# A nanobody against 2-aminomuconate deaminase

The starting design was a 119-residue nanobody that set all three of its binding loops, CDR1, CDR2 and CDR3, against 2-aminomuconate deaminase from Actinomycetes. All structures and binding effects described here were computed, not measured.

Target sequence: MSKRWNPGTVAGPVGRYSHLAQIPADHELVVVAGQIGARPDGTLAGPDAEAQTREALANIERLLAAAGAGPEHLVKVFSMVAGTEHLAGFRAASGDVLSRWFPESDWPPQSLIVVSALAKPELAVEIEAMAAVPR

Starting design: EVQLVESGGGLVQPGGSLRLSCAASGFAFHDYAMSWVRQAPGKGLEWVATITALSRYIDYVDSVKGRFTISRDNAKKSLYLQMNSLRAEDTAVYYCAKYSVRRGDFDSRGQGTLVTVSS

Structure prediction before any mutation:
Amino acid sequence: MSKRWNPGTVAGPVGRYSHLAQIPADHELVVVAGQIGARPDGTLAGPDAEAQTREALANIERLLAAAGAGPEHLVKVFSMVAGTEHLAGFRAASGDVLSRWFPESDWPPQSLIVVSALAKPELAVEIEAMAAVPR
Amino acid sequence: EVQLVESGGGLVQPGGSLRLSCAASGFAFHDYAMSWVRQAPGKGLEWVATITALSRYIDYVDSVKGRFTISRDNAKKSLYLQMNSLRAEDTAVYYCAKYSVRRGDFDSRGQGTLVTVSS
């Protein structure tokens, strides 16, 4: 299982993430393409960032499971939010999901950026990830 | 060497319950997602349930949701399947299985344990 930690040589995390995650030598990297808030049938989960974030993270959960993995195998999450008006909805949904995924507060490293737009105007969020899965 | 040994199968009446166990050895059990799969007479393998390494994600085939519960004890290197409200269509050999990223499929399973649901 991947170690996560926060060296004291930089400021402590200001959110639900760790500074470092190790990929153990007996694990393989699995890269998860950016997920939008689309349901398995292709329909958007809702117009707002909260609904789209919950569904995007559910898609990551589904893809990890298809690779024989779970959220405990995540070593990186990268989130893109289309406009600052969507940050509150994104944070509400991601806070709930990350609390469920990491009950011991052992969050993976994360990046969050705000962009002017994603590929289509109705998309509020896009989330990609990396996992370390045992060989 | 990877070893998976299923137990707890038997003959049970419809509506009854059974608890299956799988003892694992020869690998870092706590790092792997584990699954139950089953094979009904004359049929192919059907995925039943998966539990991730630290139980942070659990999923079931629709036909068993609400009736079956998958669990694990990493200290005992054991996987479990609690089967309630059993039906005739649950009759199968049940296998515990380890997923392999390299193979993109299950790379190990035990001998299986037979569950027969009959009057």

Residues are numbered sequentially along each chain, not by an antibody scheme. The binder's CDR1 lay against the target's Met1, Gly68, His73 and Pro134. CDR2 gathered around the target's Glu72, with binder Tyr57 resting on the helix bearing Glu61 and Ala65. CDR3 reached from the end of that helix to the target's strand residues Glu28 and Val133. Each mutant was made from, and compared with, the best design so far, called the working design.

## CDR1 and CDR2 around the target's Gly68 and Glu72

The predicted outcome of changing Ala33 to Leu in CDR1 was an improvement in binding. Both side chains rested on the target's Gly68, and binder Val101 gained a contact with the target's Arg135. Glycine leaves its backbone exposed, and leucine may have covered that surface more fully. This mutant became the working design.

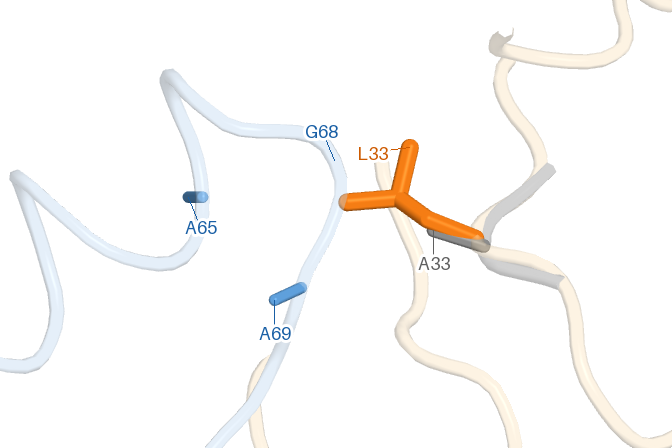
Ala33 to Leu, with the old side chain gray, the new one orange, and the target's Ala65, Gly68 and Ala69 blue. Here and below, any dashes link polar atoms that lie close in one sampled model; the text goes by what most predictions agree on, which may be fewer bonds.

Carrying Ala53 to Ser in CDR2, the binder was predicted to bind worse. The backbone hydrogen bond to the target's Glu72 survived, while alanine's packing against that residue gave way to a further hydrogen bond. The new bond may not have repaid the cost of stripping water from a hydroxyl.

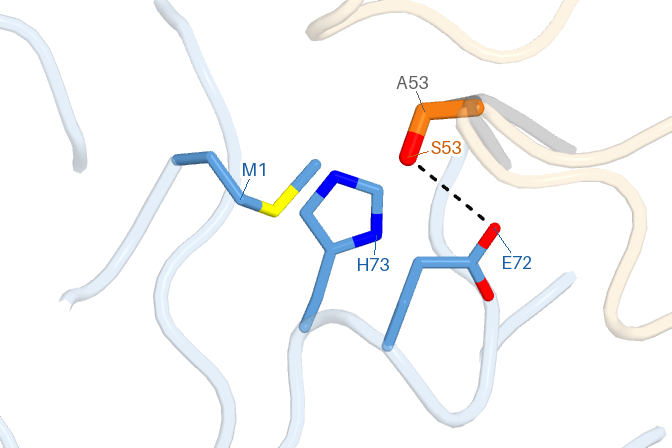
Ala53 to Ser beside the target's Met1, Glu72 and His73.

For the Arg56 to Ile mutant in CDR2, computed affinity held steady. Arginine had formed a salt bridge with the target's Asp106 and a hydrogen bond to the backbone of Trp101. Isoleucine lost these but lay against Pro71, Glu72, Trp101 and Pro103, so nonpolar packing apparently compensated. The working design kept Arg56.

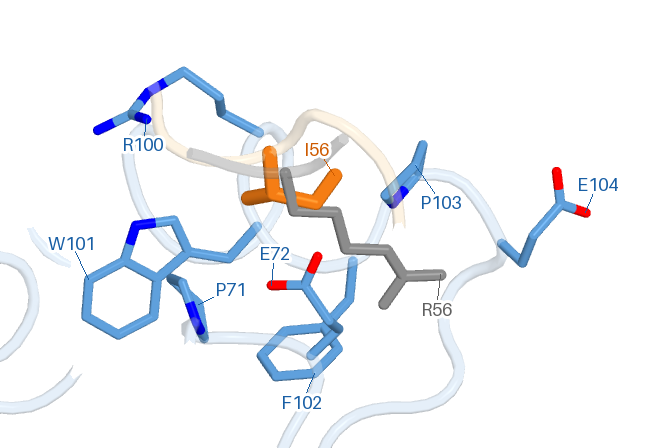
Arg56 to Ile among the target's Pro71, Glu72, Trp101 and Pro103.

With Leu54 to Gly in CDR2 and Asp107 to Gly in CDR3, the binder was expected to bind far worse. Leu54 had touched the target's Met1 and Glu72, whereas Asp107 had no lasting contact. The mutant could not be placed reliably on the target. Lost packing or floppier loops could have been responsible, and neither change could be singled out.

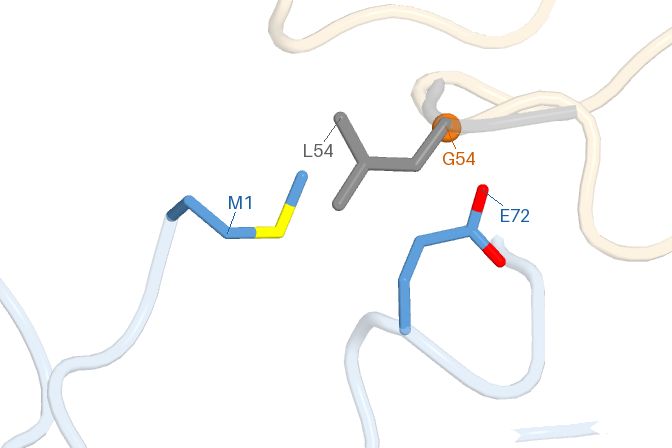
Leu54 to Gly beside the target's Met1 and Glu72.

When Leu54 alone was changed to Tyr, the modelled interaction suffered. Tyrosine preserved the contacts with the target's Met1 and Glu72, but binder Arg56 lost its hydrogen bond to the target's Trp101 backbone. The larger ring may have nudged the loop out of position. Leu54 stayed.

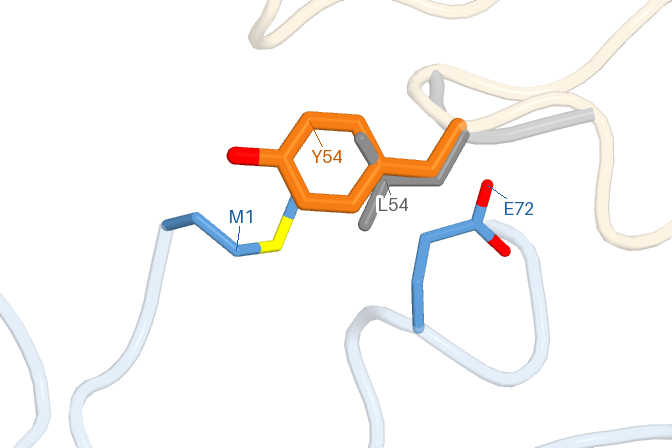
Leu54 to Tyr beside the target's Met1 and Glu72.

## CDR3 at the target's helix end and Glu28

Changing Tyr99 to Phe made the binder neither tighter nor looser in the prediction. Removing the hydroxyl cost a hydrogen bond to the backbone of the target's Ala66, but the ring still covered Ala67 and Gly68. The ring therefore seemed to matter more than its hydroxyl. Tyr99 was retained.

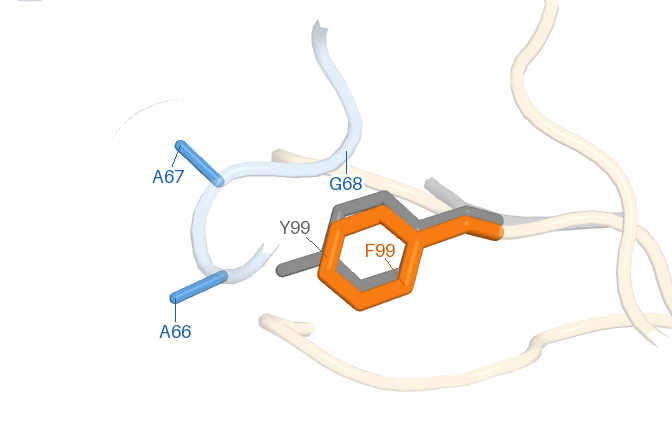
Tyr99 to Phe beside the target's Ala66, Ala67 and Gly68.

The result of Arg102 to Trp was a large loss in predicted binding. Arginine had formed a salt bridge with the target's Glu28 while lying against Arg135, despite their like charges. No dependable pose emerged for the mutant. A neutral ring cannot supply that salt bridge, which plausibly explained the loss.

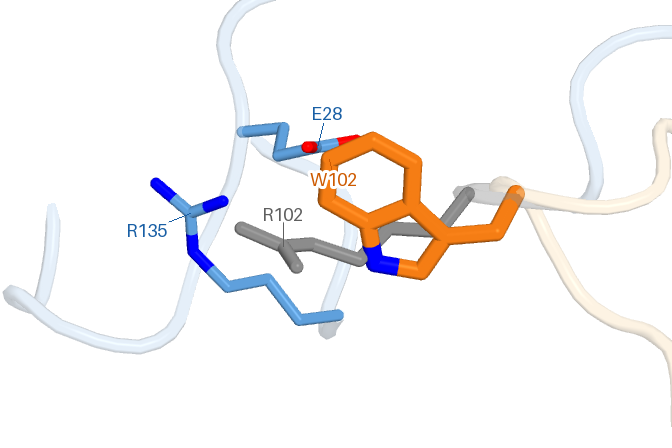
Arg102 to Trp near the target's Glu28 and Arg135.

## The loops around the target's Met1 and Gly68

Carrying Asp31 to Leu in CDR1 and Ala53 to Asn in CDR2, the binder was predicted to bind far worse. Asp31 had hydrogen-bonded to the backbone of the target's Met1, and Ala53 had fitted against Glu72. Leucine's side chain cannot make that bond, and asparagine may have crowded Glu72. With the mutant's placement uncertain, either change could have been at fault.

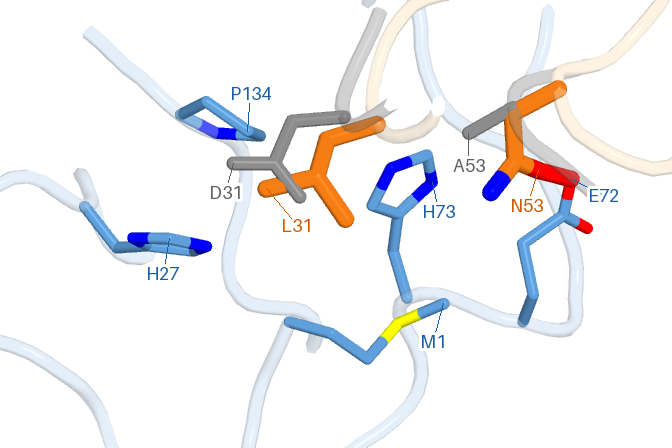
Asp31 to Leu and Ala53 to Asn near the target's Met1, Glu72, His73 and Pro134.

For the mutant combining Leu33 to Ala with Asp107 to Thr, computed affinity declined. Residue 33 still touched the target's Gly68 and residue 107 still had no steady partner, so the contacts offered no explanation. The result agreed with the earlier preference for leucine, although threonine may also have contributed.

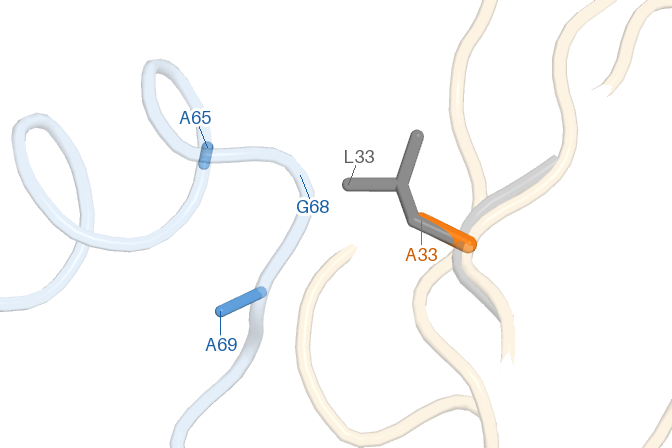
Leu33 to Ala beside the target's Ala65, Gly68 and Ala69.

With Asp31 to Glu in place, the binder was expected to bind about as well as the working design. Glutamate kept the hydrogen bonds with the target's Met1 and His73, the packing on Pro134, and the proximity to the like-charged Asp26. The longer acid seemed to do the same job, and this mutant was not adopted.

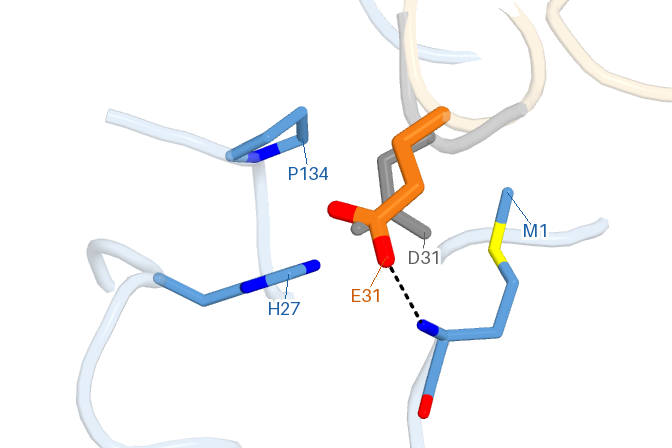
Asp31 to Glu near the target's Met1, His27 and Pro134.

When Leu33 to Met was paired with Leu54 to His, the modelled interaction suffered badly. Methionine touched the target's Ala65 as well as Gly68, and histidine kept the contacts with Met1 and Glu72. However, binder Ala53 no longer packed against the target's Glu72, nor binder Arg56 against Pro103. This suggested that CDR2 sat less snugly, though neither change was tested alone.

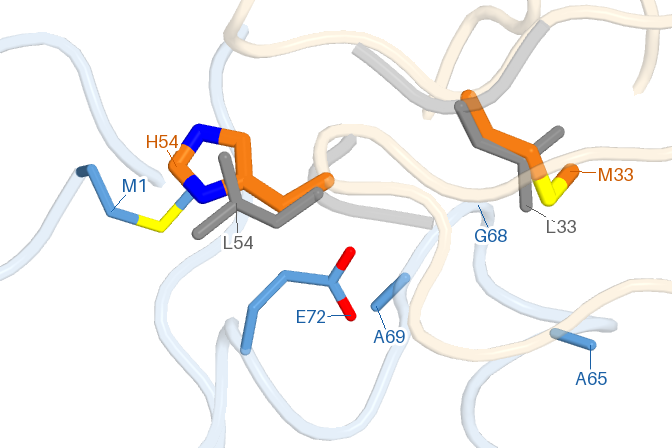
Leu33 to Met and Leu54 to His near the target's Met1, Ala65, Gly68 and Glu72.

## Polar contacts and aromatic rings across the interface

Changing Arg102 to Glu in CDR3 was predicted to make a far looser binder. An acid replaced the positive partner of the target's Glu28, inviting repulsion, and the mutant found no reliable placement. Together with the tryptophan result, this suggested that the salt bridge was important. Arg102 stayed.

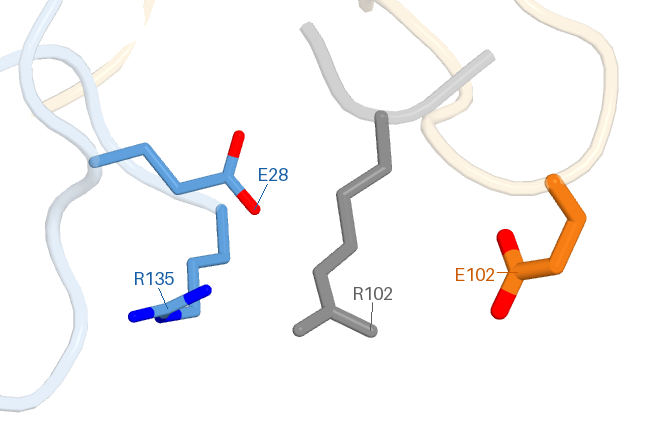
Arg102 to Glu, laid onto the earlier design's pose, near the target's Glu28 and Arg135.

The computed outcome of Thr52 to Asn in CDR2 was a large loss of binding. Threonine had rested on the target's Gly70 and hydrogen-bonded to Glu72, while the mutant's pose was uncertain. Asparagine can also donate hydrogen bonds, so threonine's compact shape and shorter reach probably mattered.

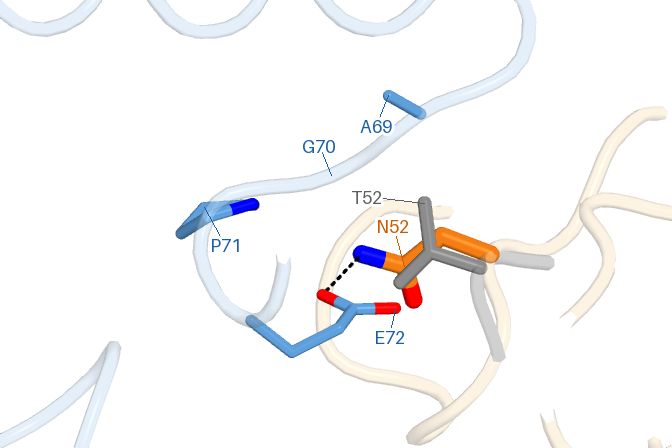
Thr52 to Asn beside the target's Ala69, Gly70, Pro71 and Glu72.

Carrying Tyr32 to Arg and Leu33 to Gly in CDR1, the binder was predicted to bind far worse. The original residues had covered the target's Pro134 and Gly68, respectively, and no trustworthy pose was found without them. Aromatic rings stack well on proline, and glycine has no side chain to pack, so either change could have weakened this patch.

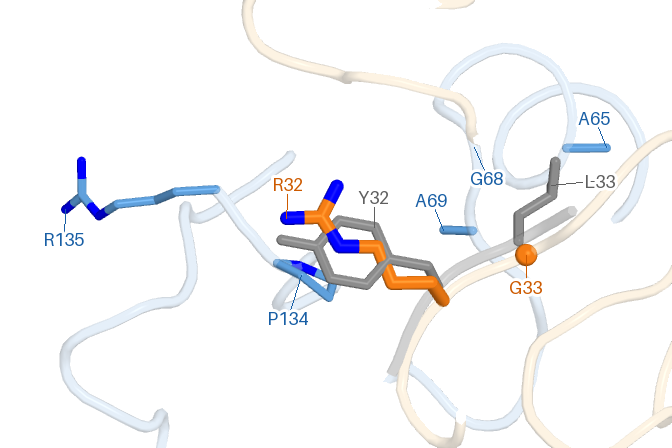
Tyr32 to Arg and Leu33 to Gly near the target's Ala65, Gly68, Pro134 and Arg135.

For the mutant with His30 to Val in CDR1 and Tyr99 to Glu in CDR3, computed affinity fell steeply. His30 had only grazed the target's Met1, whereas Tyr99 had covered the helix end at Ala67. An acid would plausibly be unwelcome near the backbone carbonyls there, but the pose was uncertain and the changes were not separated. The working design still carried only Ala33 to Leu.

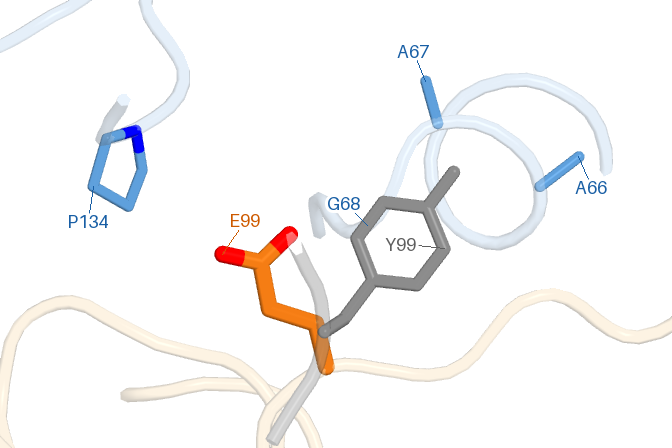
Tyr99 to Glu, laid onto the earlier design's pose, near the target's Ala66, Ala67, Gly68 and Pro134.

## CDR1 and CDR3 around the target's Val133 and Pro134

When Asp31 to Glu was combined with Val101 to Ile in CDR3, the modelled interaction benefited. Glu31 reproduced the contacts of aspartate. Ile101 kept valine's contact with the target's Val133 but not with Arg135, and binder Leu33 now also reached the target's Ala65. Since Asp31 to Glu alone had been neutral, the gain probably came from isoleucine's extra nonpolar bulk, alone or in concert with glutamate. Both changes entered the working design.

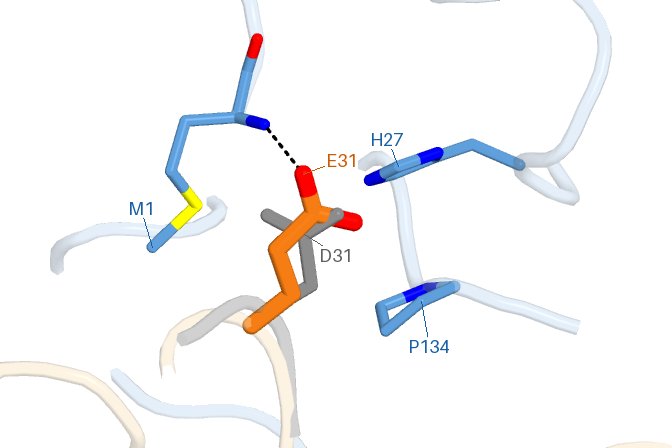
Asp31 to Glu beside the target's Met1, His27 and Pro134.

On this background, Tyr99 to Phe was predicted to make the binder neither tighter nor looser. Again the hydrogen bond to the target's Ala66 disappeared while the ring stayed on Ala67 and Gly68, supporting the view that the hydroxyl was dispensable. Tyr99 was kept.

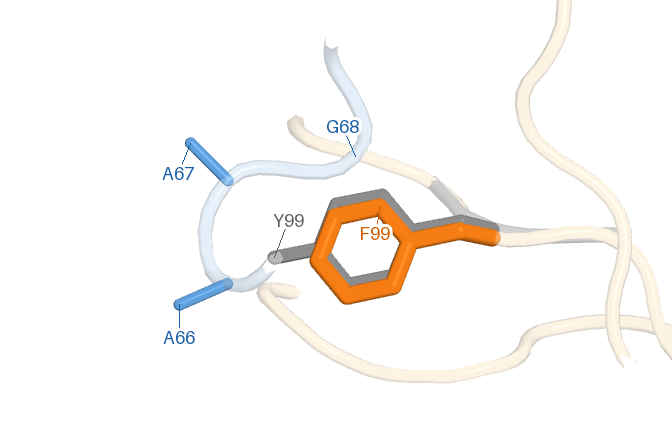
Tyr99 to Phe near the target's Ala66, Ala67 and Gly68.

The outcome of Ala28 to Thr in CDR1 was essentially no change in predicted binding. Neither residue made a lasting contact with the target, so the added hydroxyl and methyl presumably had nothing to engage. The binder kept Ala28.

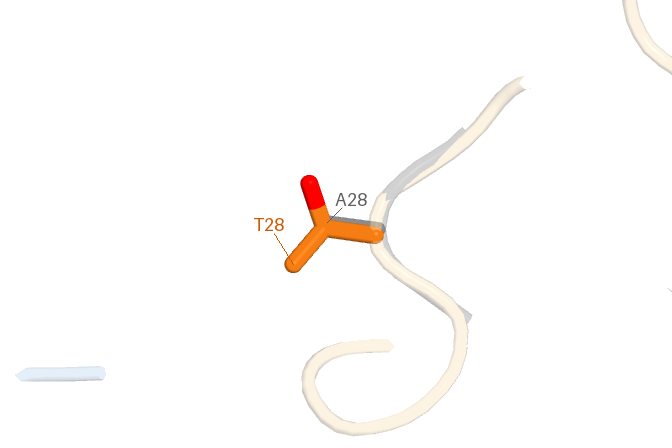
Ala28 to Thr, with no target residue close enough to be drawn.

## The whole interface

The best design overall carried Asp31 to Glu, Ala33 to Leu and Val101 to Ile. It was predicted to bind far better than the starting design, and its interface was modelled with moderate confidence.

Final design: EVQLVESGGGLVQPGGSLRLSCAASGFAFHEYLMSWVRQAPGKGLEWVATITALSRYIDYVDSVKGRFTISRDNAKKSLYLQMNSLRAEDTAVYYCAKYSIRRGDFDSRGQGTLVTVSS

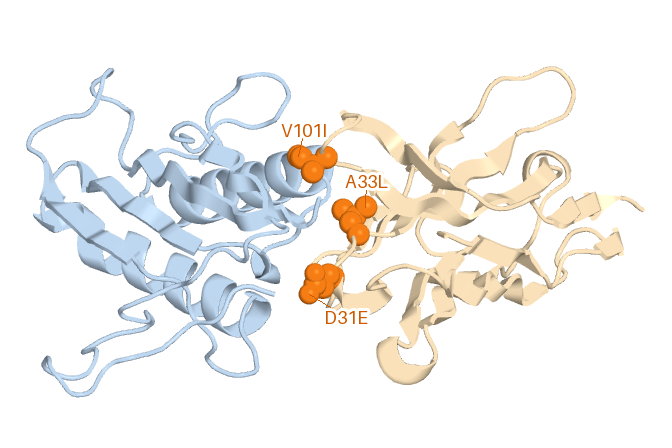
The final complex, with the target pale blue, the binder pale orange, and side chains that differ from the start as orange spheres.

The predictions favored nonpolar cover for the target's helix end and nearby strand: leucine at binder position 33, an aromatic ring at 99, and probably isoleucine at 101. Around the target's Glu72 they favored compact Thr52 and Ala53 followed by Leu54, and opposite the target's Glu28 they favored positively charged Arg102. Either acid served at binder position 31, and either arginine or isoleucine at 56.

The changes to avoid, by these predictions, were removing or reversing the charge at 102, or introducing asparagine at 52, serine at 53 or tyrosine at 54. Paired changes that stripped packing side chains from the loops also fared poorly. Overall, the computed interface rewarded close fit and a well-placed charge more than additional hydrogen bonds.